Student: The target is an archaeal dUMP-forming dCTP deaminase. Where does our 85-residue minibinder sit on it?

Tutor: Against several beta strands and neighboring loops, beside the target's N-terminal stretch. All structures here are predicted, and every effect on binding is a model's judgment of the interface, not a measurement.

Student: Here is the target: MPKEEDIGAAGVDLTLDSKFWVFKDDLQGKTVDLSRLGFREATKEVRQKSITLEPGEMCLGITKEKITLPPDIMGSLEGRSRYARMGLAVHITSSLVQPGSSNHQVLEIVNFAPFAITIKEGMKISQVVFERLETRSTKPYALFGSIAKKQ

And the starting binder: MSDRRERLRRRLRFPRRRRYTGRIKGKTVTVSLLTLKNGENAFTVTIRDDETGDITIFLIRDEDDLDRHFPEEDADDILDLIDKV

The predicted pose of the binder on its target:
């Protein structure tokens, strides 16, 4: 079982802040047309030390840390397996931290477990690994076009 | 100035520890060794404002990265912490 730094990129732990966005209560049980209602209208911002998600419930969270990257380094957000194994999904869609950016990371947090899950400010909710953007390839695709097919 | 480049490169190549935490002007600053996915070594410089709790992580691979993010005085203070890695 590999556990050393030398088999993977070192990650930086990111911690959950006390700011959350939760869906408004009046949407409960309704059908929402996503072409007409966005997350800003559908959620309210709250600040609290913890939030309890019932089975199937989702919130947005944000990291305490702001990540500032040079223009030639990208980041990849990753969830933590220990939480995923308990049914807690973190960041559903975008894992990319853009090169040259300086942002906190917004997280989509979903409870897929059949029990309620409490998440708390300060927990290490995700991590980020960093990669230098690939320079121009040293092996151009069209060096000899038909040669690249099936040699 | 030329001294900064050599000091930073030395700590990246010959570290004595993986991280060091110090204080600079009301901020708690942690310098940590990091290995990028391509195997390149760098520092993270994590700065926590002690009053507001604001936390920013910078990635520092060389003097250019350091100068990009920090005015000269702050860059010198951070490099002093890097020297302790």
């Amino acid at each position: 079982m590999p556990k050393e730094e030398d088999i993977g990129a070192a990650g930086v732990d990111l911690t959950l802040d006390s700011k959350f966005w939760v869906f408004k209560d009046d949407l409960q049980g309704k059908t929402v047309d996503l072409s007409r209602l966005g997350f800003r209208e559908a959620t309210k911002e709250v600040r609290q030390k913890s939030i309890t998600l019932e089975p199937g419930e989702m919130c947005l969270g944000i990291t305490k840390e702001k990540i500032t990257l040079p223009p030639d380094i990208m980041g990849s957000l990753e969830g933590r397996s220990r939480y995923a194994r308990m049914g807690l999904a973190v960041h559903i869609t975008s894992s990319l931290v853009q090169p040259g950016s300086s942002n906190h990371q917004v997280l989509e947090i979903v409870n897929f477990a059949p029990f309620a899950i409490t998440i708390k400010e300060g927990m290490k909710i995700s991590q980020v690994v960093f990669e230098r953007l690939e320079t121009r390839s040293t092996k151009p695709y069209a060096l000899f076009g038909s040669i690249a097919k099936k040699q | 100035m030329s001294d900064r480049r050599e000091r930073l490169r030395r700590r990246l190549r010959f570290p004595r520890r993986r991280r060091y935490t110090g204080r600079i002007k009301g901020k708690t600053v942690t310098v940590s060794l990091l290995t990028l996915k391509n195997g390149e070594n760098a520092f993270t410089v994590t700065i926590r404002d002690d009053e507001t709790g604001d936390i920013t992580i910078f990635l520092i691979r060389d003097e250019d990265d350091l100068d990009r993010h920090f005015p000269e005085e702050d860059a010198d203070d951070i490099l002093d912490l890097i020297d302790k890695v």

What does the first round, E40L+R68A, do?

Tutor: Binder E40 forms a salt bridge with target R132, and binder R68 rests against target P71. Computed binding goes down sharply, and the binder can no longer be placed reliably. Losing the charge pair is a plausible cause, though either change could be responsible.

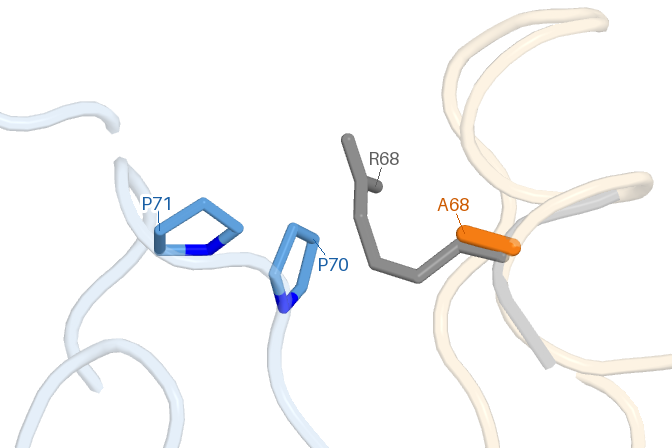
R68A overlaid on the parent's pose near target P70 and P71, with the old side chain gray, the new one orange and target residues blue. These views use one predicted model apiece and draw its polar contacts as dashes; only those that persist from model to model count as bonds in the text.

Student: And E40Q+I55L?

Tutor: Besides E40's salt bridge, this involves binder I55, which touches target E65 and shares a backbone hydrogen bond with target K66. The variant ranks far worse, with no dependable placement. Both E40 replacements remove the charge, suggesting that it matters, but leucine also lacks isoleucine's strand-favoring beta branch.

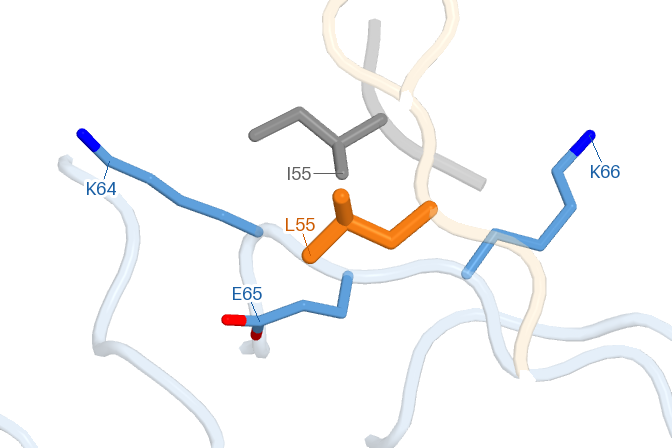
I55L beside target K64, E65 and K66.

Student: What about R23Q+T35L?

Tutor: Binder R23 has no lasting target contact, while T35 grazes target A9 and A10. The ranking hardly moves, so the parent sequence stays. L35 gains a backbone hydrogen bond to target A9, and binder R18 and L59 reach target E4 and F130, respectively. Extra contacts evidently need not help.

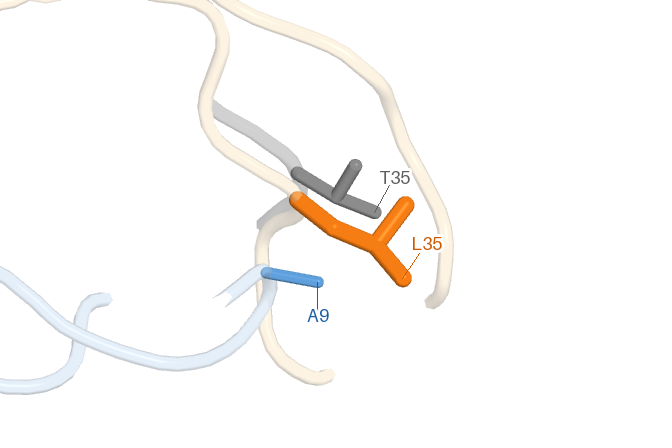
T35L beside target A9.

Student: What happens with L79I?

Tutor: L79, in the binder's third helix, is off the interface. Computed binding is essentially unchanged. Isoleucine makes no steady contact either, and probably serves the fold similarly.

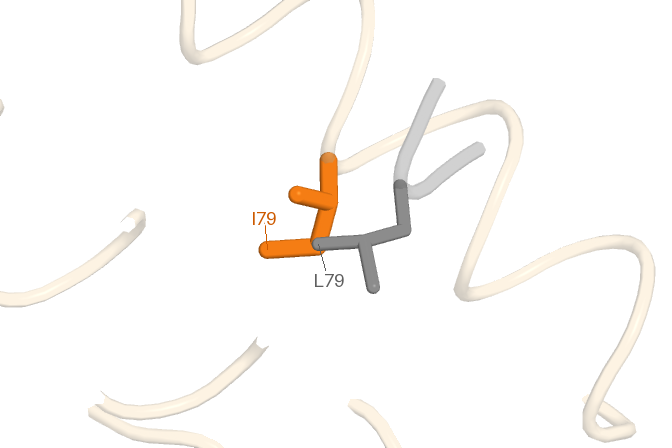
L79I, with no target residue close enough to draw.

Student: And K37H+I55Y?

Tutor: Binder K37, in a loop, lies against target V129 and E131, forms a salt bridge with the latter and bonds to the backbone of target F130. I55 adjoins target E65 and K66. This pair ranks far worse, and its position becomes uncertain. Mostly neutral histidine may lose the salt bridge, or tyrosine may crowd the strand pairing.

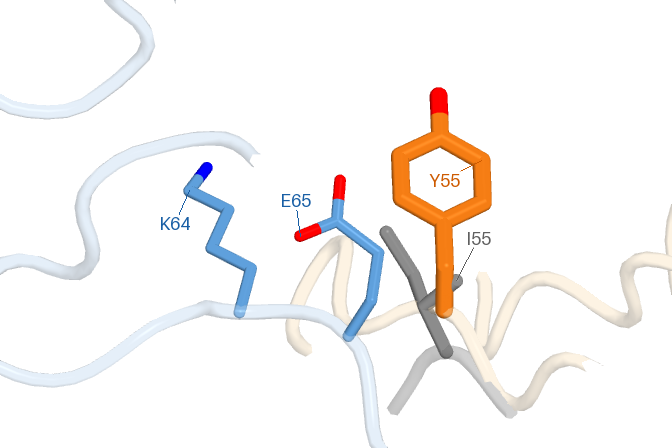
I55Y overlaid on the parent's pose near target K64 and E65.

Student: How does L34V+F58Y fare?

Tutor: L34, in the binder's second strand, contacts target A10 and F130; F58, in its fourth, contacts target T68. Computed binding goes up, making this the parent sequence. V34 only brushes target A9 through V12 and F130, Y58 stays on target T68, and binder L59 now reaches target F130. The smaller valine may let the strands settle, but neither change is tested alone.

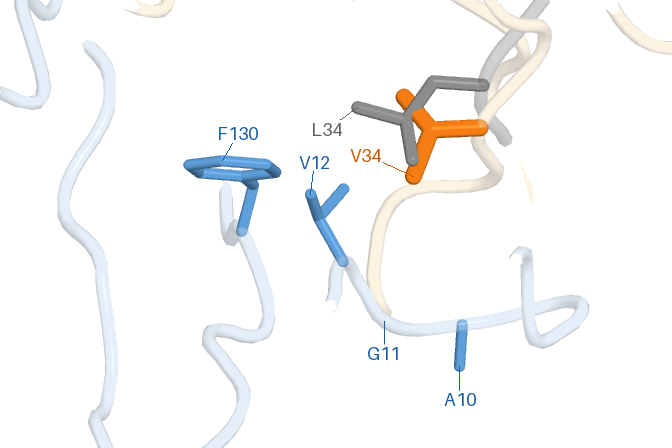
L34V among target A10, G11, V12 and F130.

Student: What about R19K+I57Q?

Tutor: Binder R19 grazes target I7. Binder I57 leans on target E65 and pairs its backbone with target K66 and T68. The result ranks far worse. Q57 keeps the backbone bonds but loses the packing, K19 has no steady contact, and binder K37 leaves target V129. Position 57 probably needs a nonpolar side chain.

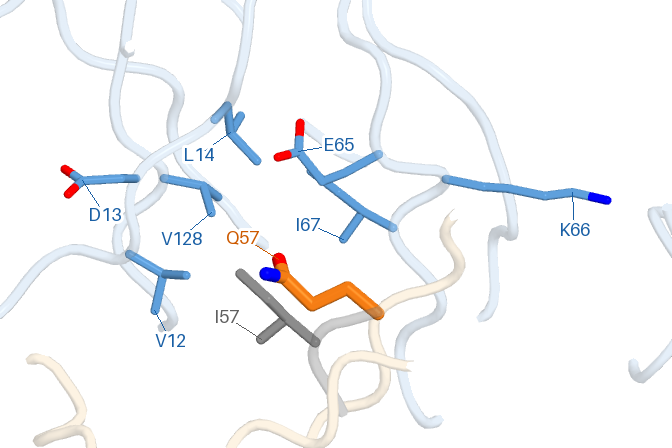
I57Q near target V12, D13, L14, E65, K66, I67 and V128.

Student: And R18H+R68I?

Tutor: In this parent sequence, R18 only skims target E4 and I7, while R68 meets target P71. Computed binding stays about level. H18 loses contact, I68 grazes target P70 and P71, and binder R61 leaves target P70. These contacts appear dispensable here, but the changes are not kept.

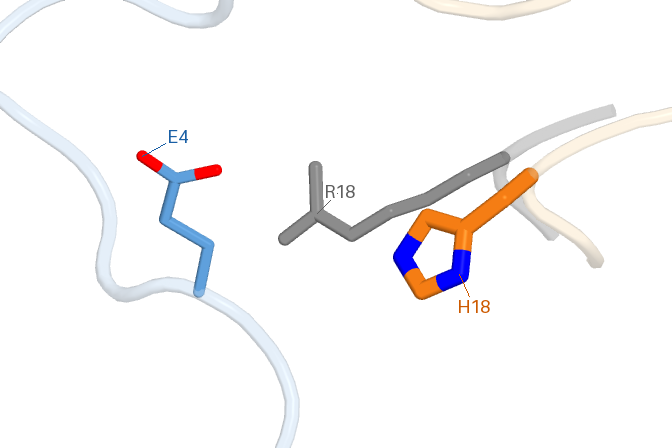
R18H near target E4.

Student: What comes of S32Q+K37Y?

Tutor: Binder S32 has no steady partner; K37 has its salt bridge to target E131. The design ranks worse. Q32 brushes target G11 and V12, and binder I57 gains target I67. Y37 preserves lysine's packing and backbone bond but lacks its charge, which may be the cost.

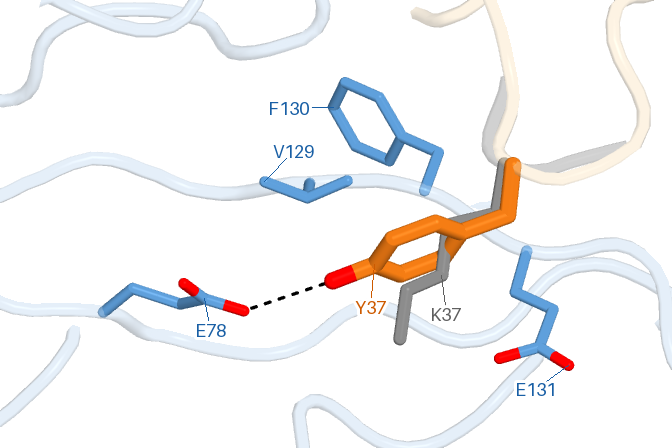
K37Y near target E78, V129, F130 and E131.

Student: And R18K+I57R?

Tutor: R18 lightly touches target E4 and I7, and I57 sits against target E65. Computed binding goes down steeply, leaving no trustworthy arrangement to inspect. Long, charged arginine plausibly fits poorly near the nonpolar target V12, L14 and I67, although R18K may contribute.

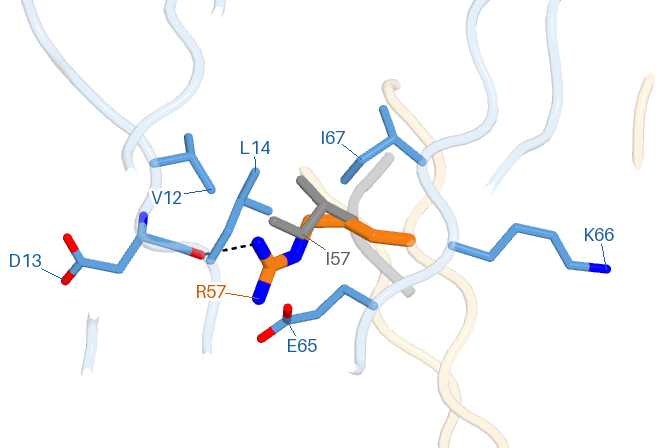
I57R near target V12, D13, L14, E65, K66 and I67.

Student: What does R5D do?

Tutor: R5, in the binder's first helix, makes no steady target contact. The variant ranks better and becomes the parent sequence. D5 makes none either, so contacts do not explain the gain.

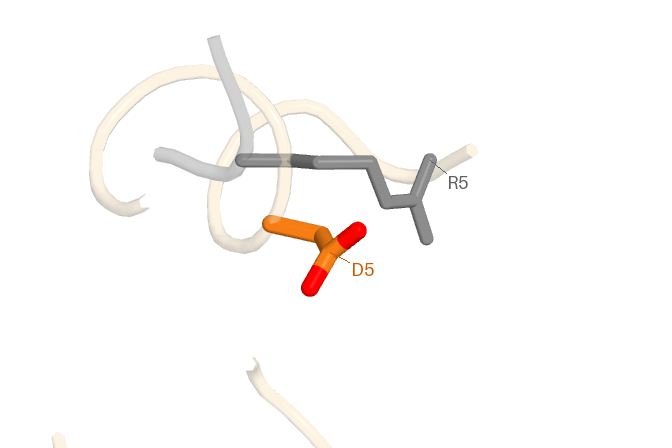
R5D, with no target residue close enough to draw.

Student: How about T35A+D83E?

Tutor: Binder T35 now shares a backbone hydrogen bond with target A9; D83 is off the interface. Computed binding goes up, and both changes carry forward. A35 keeps that bond and nestles against target G8. Binder L33 also engages target G8 and A9, and R18 bonds to the backbone of target I7. Alanine may let this target loop approach, though E83, still without contacts, could contribute.

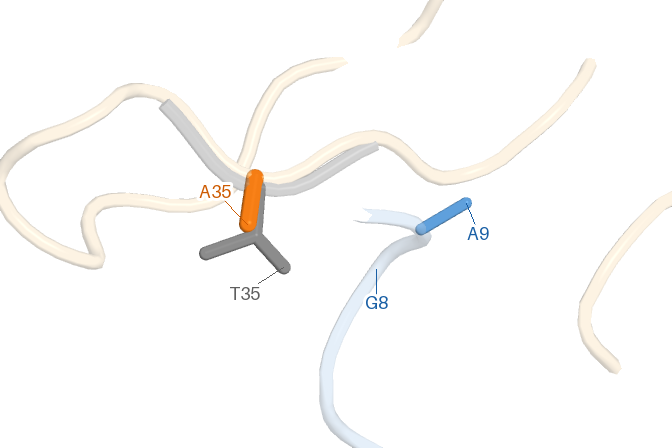
T35A beside target G8 and A9.

Student: And K37Y by itself?

Tutor: Here K37 touches target V129 and E131 and bonds to target F130, without a steady salt bridge. Tyrosine ranks worse. It retains those contacts and binder V34 gains target V12, but L33 loses target G8 and A9, and R18 its bond to target I7. A broken salt bridge cannot explain this; a flexible, positive side chain may simply suit these acidic surroundings better than a ring.

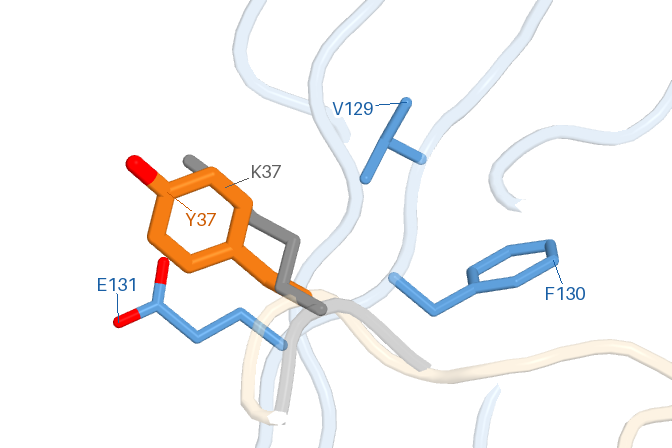
K37Y beside target V129, F130 and E131.

Student: What happens with R18M+I57Y?

Tutor: R18 now bonds to the backbone of target E4 and I7 and touches target E5; I57 rests on target E65. The pair ranks far worse. M18 merely lies against target I7. Y57 adds target V12, L14 and I67 and a hydrogen bond to target D13, yet binder L33 and V34 lose contacts with target G8, A9 and G11. The ring may displace that loop, or arginine's bonds may be missed.

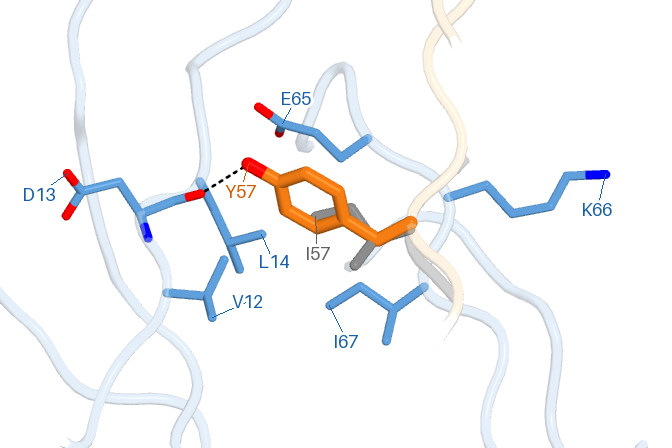
I57Y among target V12, D13, L14, E65, K66 and I67.

Student: And N41A+R61T?

Tutor: Binder N41 bonds to the backbone of target D6 and G8. Binder R61 touches target P70 and I73 and pairs with target D72, but sits near the similarly charged target R132. Computed binding holds about steady, so neither change is kept. T61 hydrogen-bonds to target R132 and binder L59 gains target T68 and L69, while A41 and L33 lose their target contacts. Gains and losses may cancel.

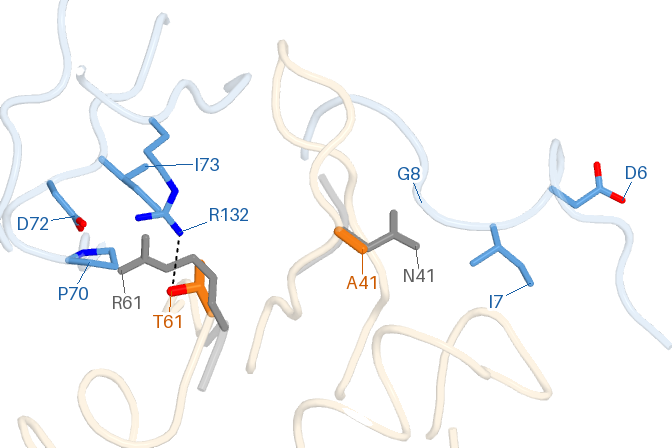
N41A+R61T near target D6, I7, G8, P70, D72, I73 and R132.

Student: What about K37R?

Tutor: K37 lies along target V129, F130 and E131. Arginine ranks about the same, and lysine stays. R37 forms salt bridges with target E78 and E131 and a hydrogen bond to target S76, while binder N41 loses target D6. Either positive residue seems acceptable.

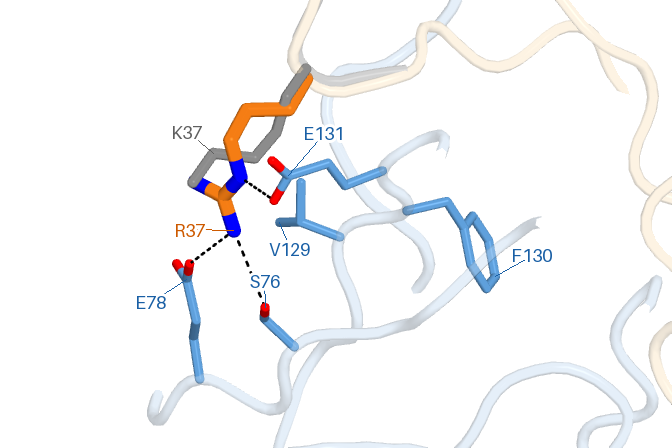
K37R near target S76, E78, V129, F130 and E131.

Student: And R61T+H69N?

Tutor: R61 still sits near target D72 and R132, and binder H69 grazes target T68. Computed binding goes up, giving a new parent sequence. T61 bonds to target R132, L59 adds a backbone bond to target T68 and contact with target L69, and V34 meets target F130. N69 still only grazes. Easing charge repulsion while keeping N41 is a likely explanation, though H69N may share the credit.

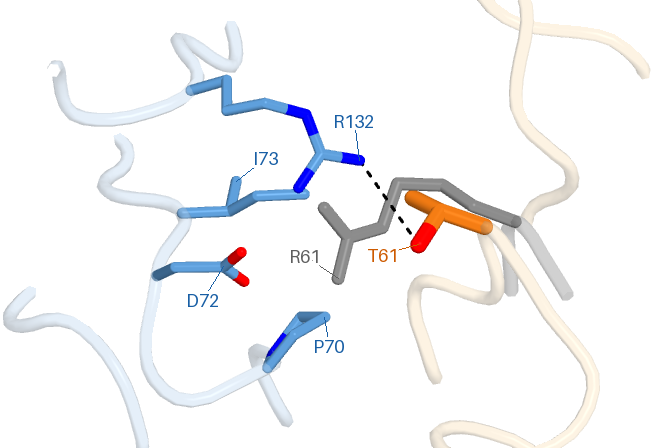
R61T near target P70, D72, I73 and R132.

Student: How does A35I+I57A fare?

Tutor: A35 adjoins target G8 and A9, and I57 touches target E65. It ranks far worse. I35 keeps alanine's contacts, whereas A57 retains only backbone bonds; binder T56 also loses target K66, and R18 its bond to target E4. Alanine probably leaves position 57 underfilled, though A35I is not cleared.

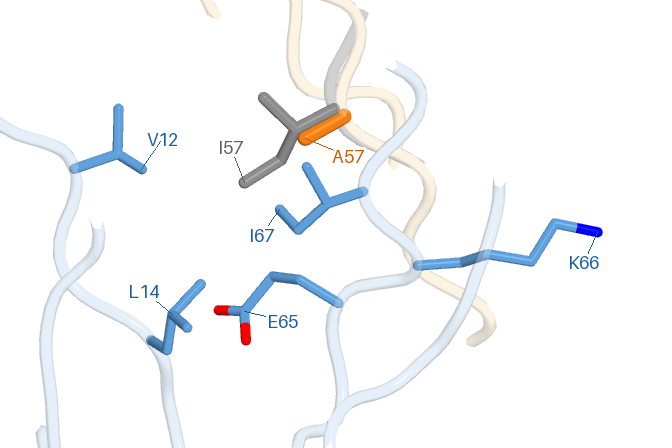
I57A near target V12, L14, E65, K66 and I67.

Student: And R18Y+R68F?

Tutor: R18 bonds to target E4 and I7 and touches target E5; R68 rests on target P71. Computed binding goes down. Y18 keeps only target E5, F68 just brushes target K149, and V34 loses target F130. Replacing both arginines is tolerated in an earlier round, when R18 lacks those hydrogen bonds, so their loss may matter here.

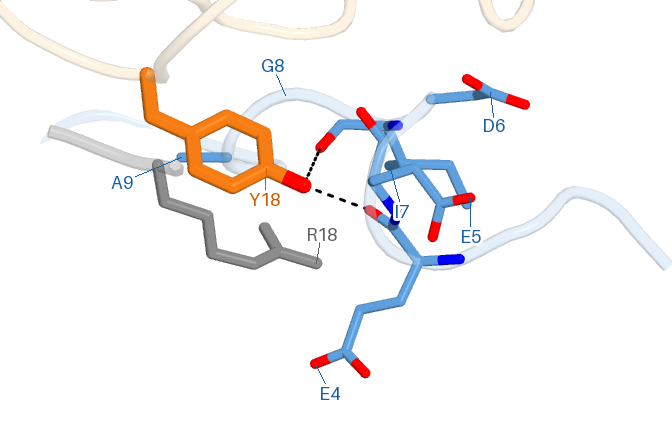
R18Y beside target E4 through A9.

Student: Which design is best overall?

Tutor: The one carrying R5D+L34V+T35A+F58Y+R61T+H69N+D83E. It ranks far better than the start, with a confidently predicted interface.

Its sequence is: MSDRDERLRRRLRFPRRRRYTGRIKGKTVTVSLVALKNGENAFTVTIRDDETGDITIYLITDEDDLDRNFPEEDADDILDLIEKV

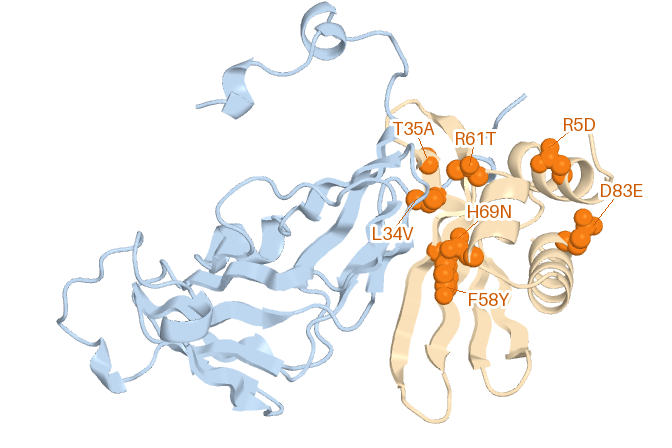
The final complex, with the target pale blue, the binder pale orange and side chains that differ from the start as orange spheres.

Student: So what does this target want from a binder?

Tutor: The predictions favor backbone pairing supported by well-sized side chains. Binder I55, I57 and L59 run along target K66 and T68. Isoleucine looks especially valuable at 57: polar, charged, aromatic and tiny replacements all rank far worse, although always alongside another change. Small nonpolar residues at binder 34 and 35 appear to suit the target's G8 to G11 loop, with binder R18 and N41 bonding to the backbone nearby.

They also favor a positive residue at binder 37 near target E131, and an acidic one at 40 plus a small polar one at 61 facing target R132. Avoid tyrosine at 37, and be wary of neutralizing E40, replacing I55 or I57, or assuming that more contacts mean stronger predicted binding.